The target is a barstar (barnase inhibitor) domain-containing protein from Helicobacter.

Target sequence: MNYTKKDNRIYTLKSMDEVMLKDDKDLFVVRLDGSKLHTFDMFEKVAKAAFQTPTDENMFWLDEPGNPWVCWIEELDWLLDAGFNSFALIVENWSKALDRDSKEEKEFLLYNFQETCDYWAYEVVECSLGGEPKDFNIYLVG

Starting minibinder, 86 residues: SLSASVQISIRELAAYHEKLSDEDLVNAFRVMAKREGVTVDDDEALEEIVADVVEVAEEVGEEELAEFIQEALKDLVEEQRAAAAQ

Structure prediction before any mutation:
Amino acid sequence: MNYTKKDNRIYTLKSMDEVMLKDDKDLFVVRLDGSKLHTFDMFEKVAKAAFQTPTDENMFWLDEPGNPWVCWIEELDWLLDAGFNSFALIVENWSKALDRDSKEEKEFLLYNFQETCDYWAYEVVECSLGGEPKDFNIYLVG
Amino acid sequence: SLSASVQISIRELAAYHEKLSDEDLVNAFRVMAKREGVTVDDDEALEEIVADVVEVAEEVGEEELAEFIQEALKDLVEEQRAAAAQ
């Protein structure tokens, strides 16, 4: 059975007017204000909440101290089970995000964003039993 | 009684509400209702609930806000189930 790789991307945009999302109720959209997210740790925790990640004490598979981005962003089963089939992460005021972190930490977040796009675009087929490619696009605005 | 996963979501929303957009909060209520077996197609109803959550958050602490969110979700689910039974 053949799976079509998705064309997932990180878009760097000047304004929200340039964000082009499908008008689809099966698209799950997270929209964060980067000016409020001063560190990698805060960004990860707020995003995790926005994605509705279950952090039950009995779900130790992905929730270690610091809740690393990769561990939960690749599992989104609770959203897939709810009927969503595509994802968008919008970060407004991106230039102000992680302003209390080093340049290296912000570059690390960008690296993780690219890894997320790649995971859902094609790696999911090899990394998850029965995994199928999904649209996952990231919009860094401002 | 709300599921354990929904109760976790409620606590997280109360903890991080000021860093989340209104759109994130609307989506959270939609997902939580779906986890309770209810599909909510009325975006304006969800937006009104979120406006109430934001307003209440200005006056109460995190624990009280979580209680408000829990009751708002219970009311939403009950209303939708009653409408479906008509």
């Amino acid at each position: 059975m053949n799976y079509t790789k998705k064309d997932n991307r990180i878009y760097t945009l000047k304004s929200m007017d340039e964000v082009m999302l499908k008008d689809d109720k099966d698209l799950f959209v997270v929209r964060l204000d980067g000016s409020k997210l001063h560190t990698f740790d805060m960004f990860e925790k707020v995003a995790k909440a926005a994605f509705q990640t279950p952090t039950d004490e009995n779900m130790f598979w992905l929730d270690e101290p610091g809740n690393p981005w990769v561990c939960w962003i690749e599992e989104l089963d609770w959203l897939l089970d709810a009927g969503f089939n595509s994802f968008a992460l919008i970060v407004e005021n991106w230039s102000k995000a992680l302003d209390r972190d080093s340049k290296e930490e912000k570059e690390f977040l960008l690296y993780n964003f690219q890894e997320t796009c790649d995971y859902w675009a094609y790696e999911v087929v090899e990394c998850s039993l029965g995994g199928e490619p999904k649209d996952f696009n990231i919009y860094l605005v401002g | 009684s709300l599921s354990a996963s929904v109760q976790i979501s409620i606590r997280e929303l109360a903890a991080y509400h000021e860093k989340l957009s209104d759109e994130d909060l609307v989506n959270a209520f939609r997902v939580m209702a779906k986890r309770e077996g209810v599909t909510v197609d009325d975006d304006e109803a969800l937006e009104e609930i979120v406006a109430d959550v934001v307003e209440v958050a200005e006056e109460v602490g995190e624990e009280e806000l979580a209680e408000f969110i829990q009751e708002a979700l219970k009311d939403l689910v009950e209303e939708q189930r009653a409408a479906a039974a008509q």

All structures, and the effect of each substitution on binding, are computed predictions rather than measurements.

## Step 1: Val31→Asn

The starting design serves as the first reference. Its Val31, in helix 2, rests against target Phe28, Gln52 and Leu79. With asparagine here, the binder is predicted to bind more weakly, and valine stays.

Asn31 touches target Phe28 and Phe84. Binder Ile8 and Ser9 pick up contacts, but binder Leu20 leaves target Ala50, and binder Asn27 loses its hold on target Phe28 and the Val29 backbone. A polar amide probably suits this largely hydrophobic patch less well than valine.

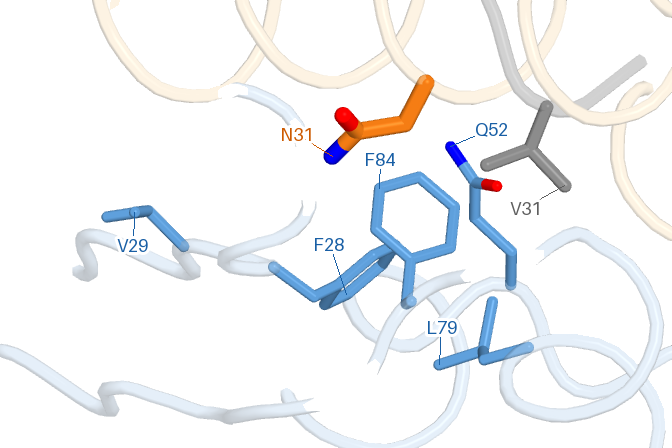
Val31→Asn, with the old side chain in gray, the new one in orange, and target Phe28, Val29, Gln52, Leu79 and Phe84 in blue. Dashes in these pictures mark polar contacts in a single prediction; some don't hold up in repeat predictions, and the text doesn't count them.

## Step 2: Leu13→Gln

Binder Leu13, in helix 1, only grazes target Gln52. When it becomes glutamine, predicted affinity decreases sharply, and the substitution is dropped.

The variant cannot be placed reliably on the target. So light a contact does not explain so large an effect; leucine may instead help hold the binder's own helices together.

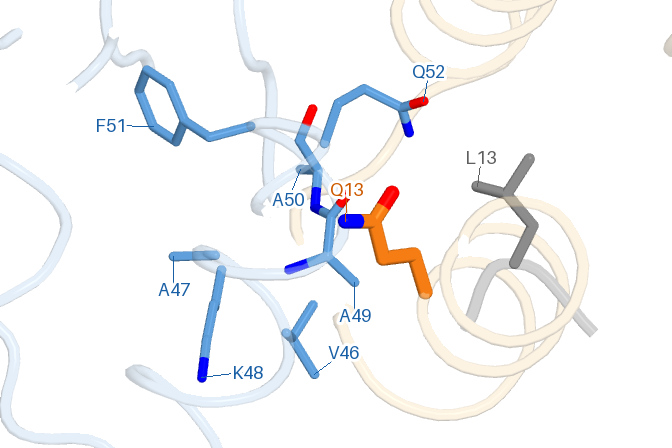
Leu13→Gln, overlaid on the reference pose beside target residues Val46 through Gln52.

## Step 3: Arg35→His

In binder helix 2, Arg35 hydrogen-bonds to the backbone of target Gln52 and lies against Trp78. Substituting histidine brings a large predicted loss, so the reference stands.

No dependable complex emerges. Histidine is shorter, stiffer and mostly neutral, and it probably cannot deliver a hydrogen-bond donor to the spot that arginine reaches.

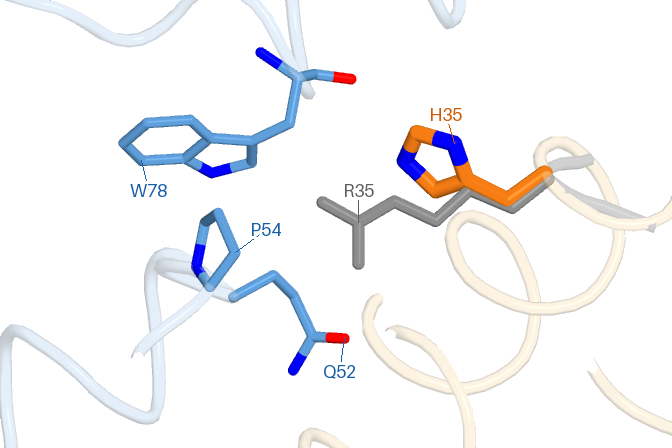
Arg35→His, overlaid on the reference pose near target Gln52, Pro54 and Trp78.

## Step 4: Asp24→Glu

Binder Asp24, early in helix 2, touches target Arg31 and hydrogen-bonds to its backbone. Glutamate keeps the charge and adds one methylene group. The variant is predicted to bind much worse, and aspartate is retained.

Its position on the target is uncertain. A backbone partner has little freedom to move, so the longer side chain likely carries the carboxylate past the place where the bond can form.

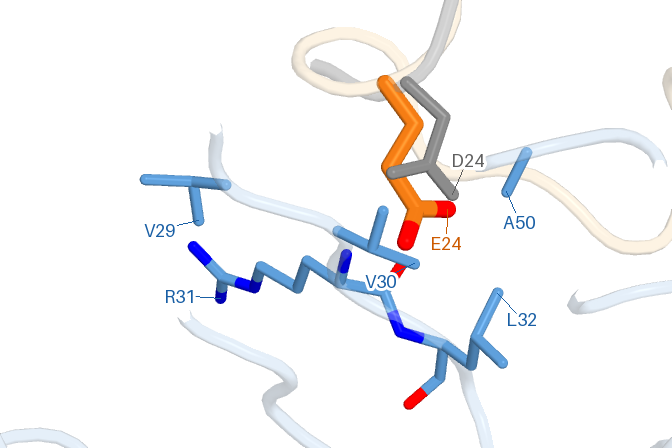
Asp24→Glu, overlaid on the reference pose beside target Val29 through Leu32 and Ala50.

## Step 5: Asp43→Glu

Asp43 lies in binder helix 3 and has no consistent contact with the target. Lengthening it to glutamate greatly decreases predicted affinity, and the reference is unchanged.

The prediction gives no trustworthy arrangement of the two proteins, and the interface contacts offer no explanation. An effect on the binder's own fold is possible.

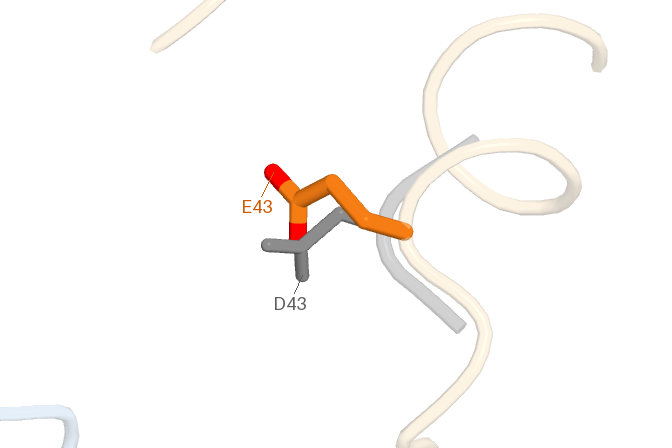
Asp43→Glu, overlaid on the reference pose, with no target residue close enough to draw.

## Step 6: Ala28→His

Histidine replaces binder Ala28, a helix 2 residue that brushes target Gln52. This variant is predicted to bind far more weakly and is set aside.

It has no well-defined binding mode. Position 28 lies between binder Asp24 and Val31 on the same helical face, where a bulky ring may prevent the helix from approaching the target closely.

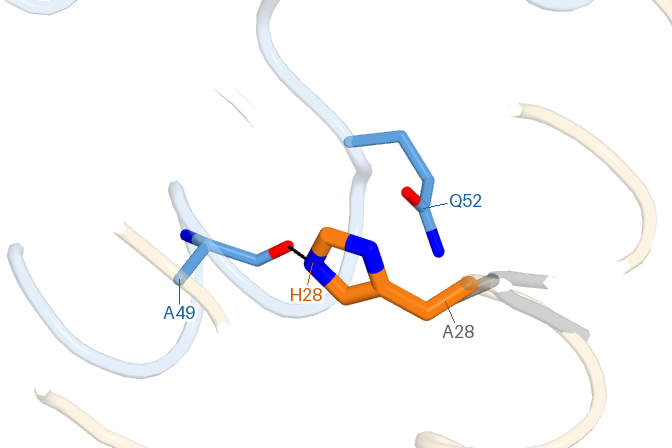
Ala28→His, with target Ala49 and Gln52.

## Step 7: Arg35→Lys

Lysine preserves the positive charge of binder Arg35, which contacts target Trp78 and bonds to the Gln52 backbone. The result is a large predicted loss, and arginine remains.

The modelled complex is too uncertain to show new contacts. Charge alone appears insufficient here: lysine's compact amino group lacks the reach and the flat array of hydrogen-bond donors that a guanidinium group supplies.

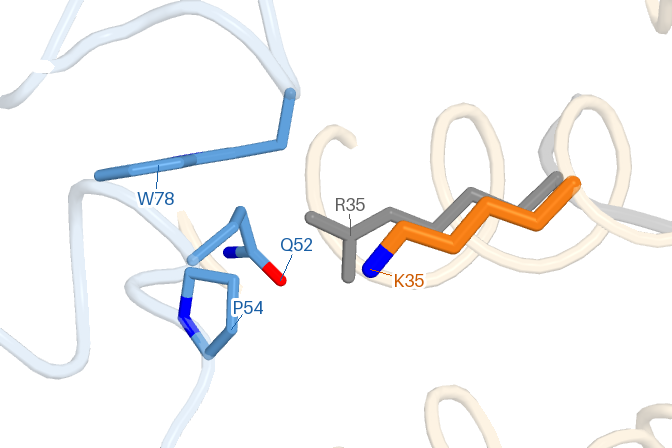
Arg35→Lys, with target Gln52, Pro54 and Trp78.

## Step 8: Asp24→Ile

This step puts isoleucine in place of binder Asp24, the hydrogen-bond partner of the target's Arg31 backbone. Predicted affinity decreases steeply, so the reference holds.

No reliable placement is found. Isoleucine's side chain cannot form hydrogen bonds, and it probably covers a polar backbone group without satisfying it. As with glutamate, the likely problem is the loss of a precisely positioned acceptor.

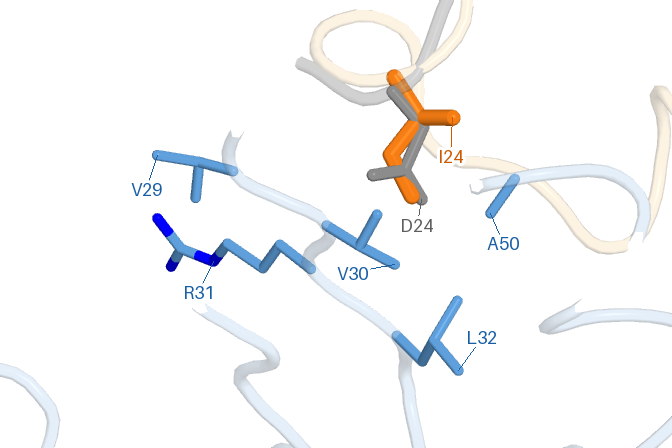
Asp24→Ile, beside target Val29 through Leu32 and Ala50.

## Step 9: Lys34→Asp

Binder Lys34, late in helix 2, leans on target Ala82. With aspartate in its place, the design is predicted to bind much more weakly, and lysine is kept.

The binder no longer settles convincingly on the target. Aspartate lacks lysine's long aliphatic stem and brings a negative charge near target Asp81; either change could contribute.

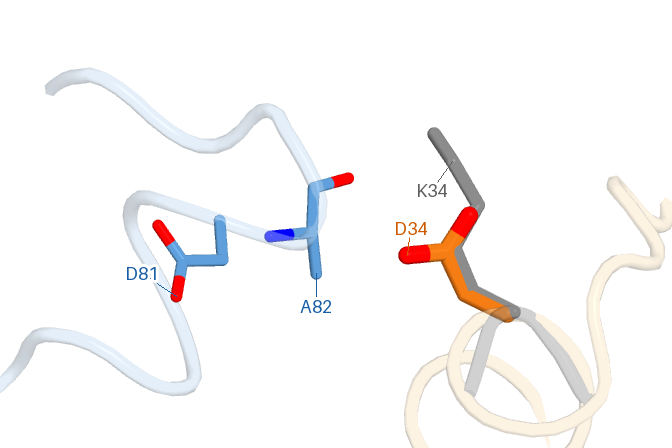
Lys34→Asp, overlaid on the reference pose near target Asp81 and Ala82.

## Step 10: Lys19→Arg

At the end of binder helix 1, Lys19 hydrogen-bonds to the backbone of target Lys36 and lies across Leu37, Met42 and Val46. The arginine variant is predicted to bind more tightly and becomes the reference.

Arg19 keeps the same partners, while binder Ser5 now touches target Pro54. The local contacts do not reveal the cause, but the guanidinium may make the backbone bond with better geometry while the long stem still covers the hydrophobic patch.

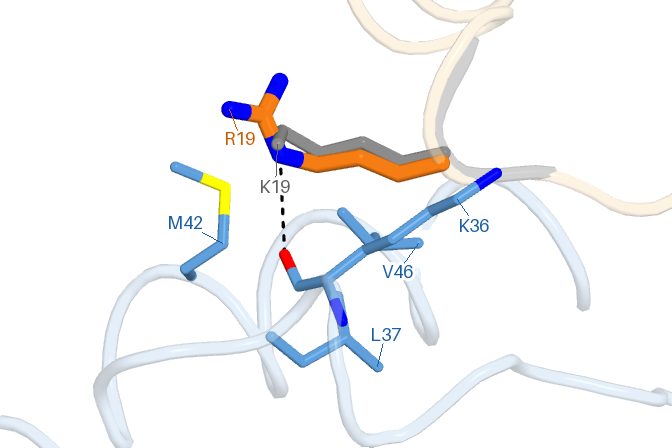
Lys19→Arg, with target Lys36, Leu37, Met42 and Val46.

## Step 11: Glu23→Tyr

Binder Glu23, near the start of helix 2, sits against target Val29. Exchanging it for tyrosine decreases predicted affinity, and glutamate stays.

Tyr23 touches both Val29 and Arg31 of the target, and binder Val31 reaches target Phe84. However, binder Ser5 parts from target Pro54, and binder Ala28 from target Gln52. The ring may shift the binder slightly, or removing a negative charge near Arg31 may cost more than the added packing returns.

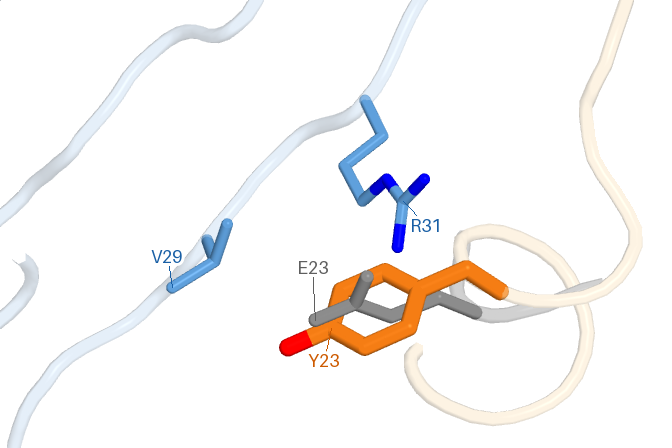
Glu23→Tyr, with target Val29 and Arg31.

## Step 12: Glu12→Lys

Lysine reverses the charge of binder Glu12, a helix 1 residue in glancing contact with target Ala49. The variant is predicted to bind far worse and is not carried forward.

Lys12 only skims target Ala49, Thr53 and Thr55, which does little to explain the result. Electrostatics may be responsible, since target Lys48 is nearby and charges interact without touching.

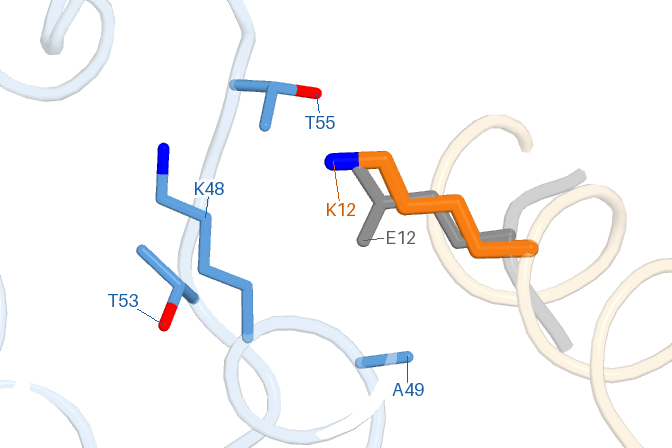
Glu12→Lys, with target Lys48, Ala49, Thr53 and Thr55.

## Step 13: Val31→Ser

In the current reference, binder Val31 contacts target Gln52 and Leu79. A change to serine produces a large predicted loss, so valine is retained.

The variant's placement is unreliable. Serine and asparagine are both polar, which suggests that this position needs nonpolar surface against target Leu79. The smaller serine may also leave a gap.

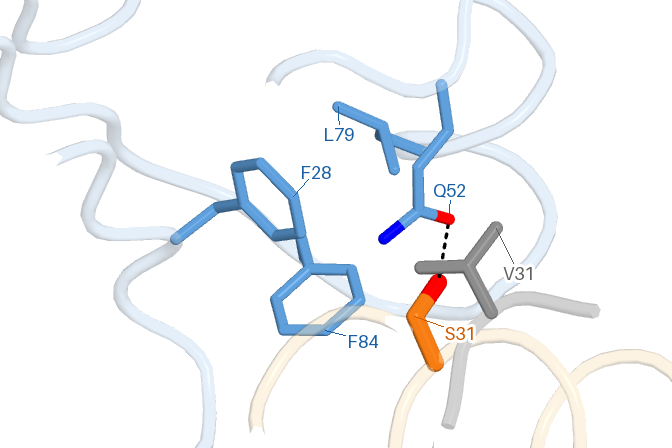
Val31→Ser, with target Phe28, Gln52, Leu79 and Phe84.

## Step 14: Ile8→Ser

Binder Ile8, in helix 1, rests on target Thr55 in the current reference. With serine here, predicted affinity increases, and the design carrying both Ser8 and Arg19 becomes the reference.

Ser8 hydrogen-bonds to Thr55, although binder Ser5 loses its contact with target Pro54. This part of the target loop, which includes Asp56, is polar and probably accommodates a small hydroxyl group better than a branched hydrocarbon.

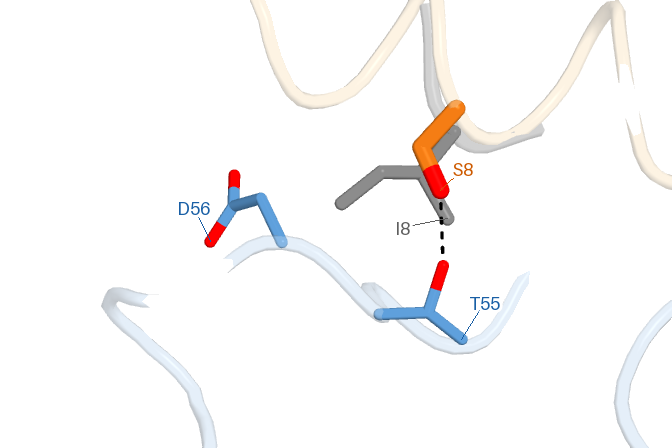
Ile8→Ser, with target Thr55 and Asp56.

## Step 15: Asp24→Tyr

Binder Asp24 now nestles among target Val30, Arg31 and Ala50, still bonded to the Arg31 backbone. Replacing it with tyrosine gives a design predicted to bind far more weakly, and aspartate remains.

No clear binding mode results. The ring is probably too large for this space and, like glutamate and isoleucine, cannot put an acceptor where aspartate does.

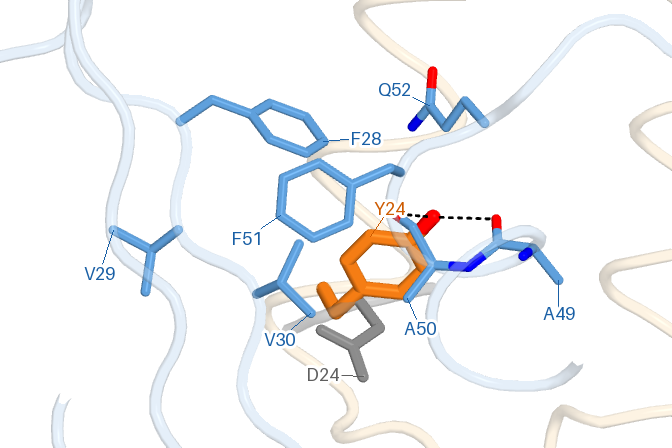
Asp24→Tyr, with target Phe28 through Val30 and Ala49 through Gln52.

## Step 16: Ala28→Leu

Binder Ala28, which lies against target Gln52 in this reference, is enlarged to leucine. Predicted affinity decreases greatly, leaving the reference as it is.

Leu28 touches target Ala50 instead, and binder Val31 gains target Trp78 and Phe84. Meanwhile binder Arg19 loses its bond to the target's Lys36 backbone, and binder Ser21 and Glu23 lose their packing against target Arg31 and Val29, respectively. As with histidine, extra bulk seems to lever the binder out of position.

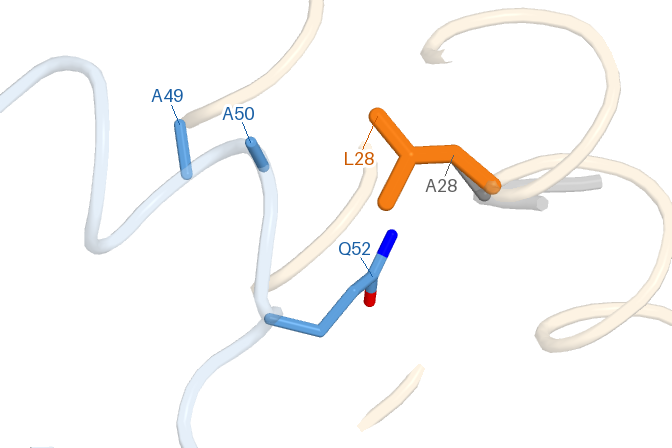
Ala28→Leu, with target Ala49, Ala50 and Gln52.

## Step 17: Arg19→His

Histidine takes the place of binder Arg19, which bonds to the target's Lys36 backbone and covers Leu37, Met42 and Val46. The variant is predicted to bind worse, so arginine is kept.

Of those partners, His19 retains only Val46. Binder Tyr16 gains target Ala49, but binder Ser9 loses a hydrogen bond to target Gln52, and binder Asp24 leaves target Ala50. Histidine is likely too short to span the patch as lysine and arginine do.

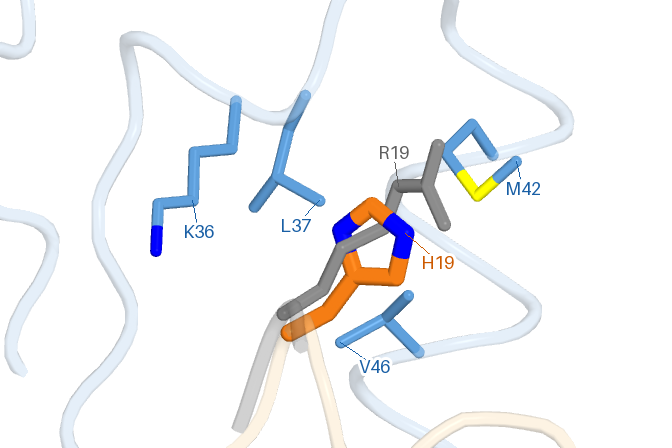
Arg19→His, with target Lys36, Leu37, Met42 and Val46.

## Step 18: Arg35→Leu

Binder Arg35, hydrogen-bonded to the backbone of target Gln52, is changed to leucine. A large predicted loss follows, and the substitution is dropped.

Leu35 makes only faint contact with target Trp78. The backbone bond is gone, and binder Ala28 separates from Gln52. Together with histidine and lysine, leucine points to a need for arginine's combination of length and hydrogen bonding.

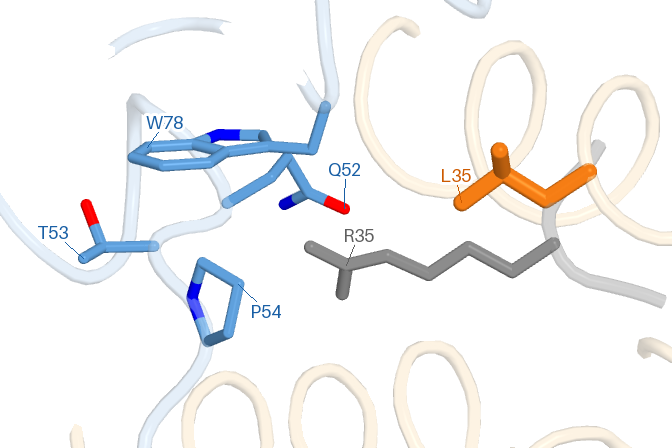
Arg35→Leu, with target Gln52, Thr53, Pro54 and Trp78.

## The final design and what the predictions favor

The best design carries Ile8→Ser and Lys19→Arg and is predicted to bind much more tightly than the start, in a confidently modelled complex.

Final sequence: SLSASVQSSIRELAAYHERLSDEDLVNAFRVMAKREGVTVDDDEALEEIVADVVEVAEEVGEEELAEFIQEALKDLVEEQRAAAAQ

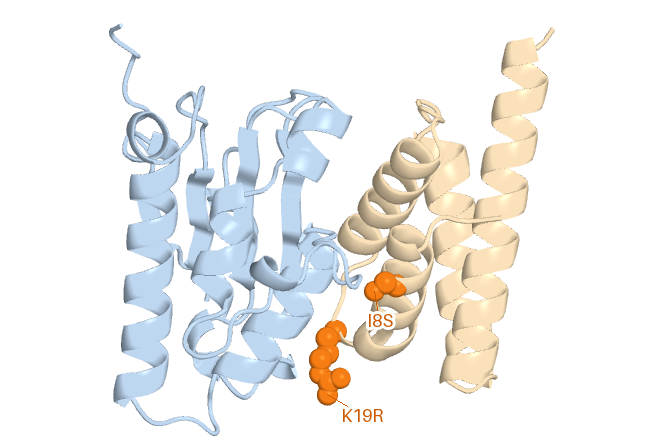
The final complex, with the target in pale blue, the binder in pale orange, and binder Ser8 and Arg19 side chains as orange spheres.

The predictions favor a binder whose side chains are sized to hydrogen-bond with the target's backbone. Binder Ser21 and Asp24 engage target Arg31, binder Asn27 engages Val29, binder Arg35 engages Gln52, and binder Arg19 engages Lys36. Aspartate at 24 and arginine at 35 are strongly preferred even over their closest chemical relatives. Position 19 favors a long donor, with arginine ahead of both lysine and histidine.

Around these bonds, the favored side chains match the local surface: nonpolar valine at binder position 31 against target Leu79, a small hydroxyl at 8 beside target Thr55, and alanine at 28, where room appears limited. Binder Tyr16 and Leu20 cover the target's Val46 and Ala50 patch, although, like Ser21 and Asn27, they are not varied here.

The predictions disfavor bulk at binder position 28, polar residues at 31, tyrosine at 23, and charge reversal at Glu12 or Lys34. They also favor keeping binder Leu13 and Asp43, so a residue with little or no target contact should not be assumed free to change.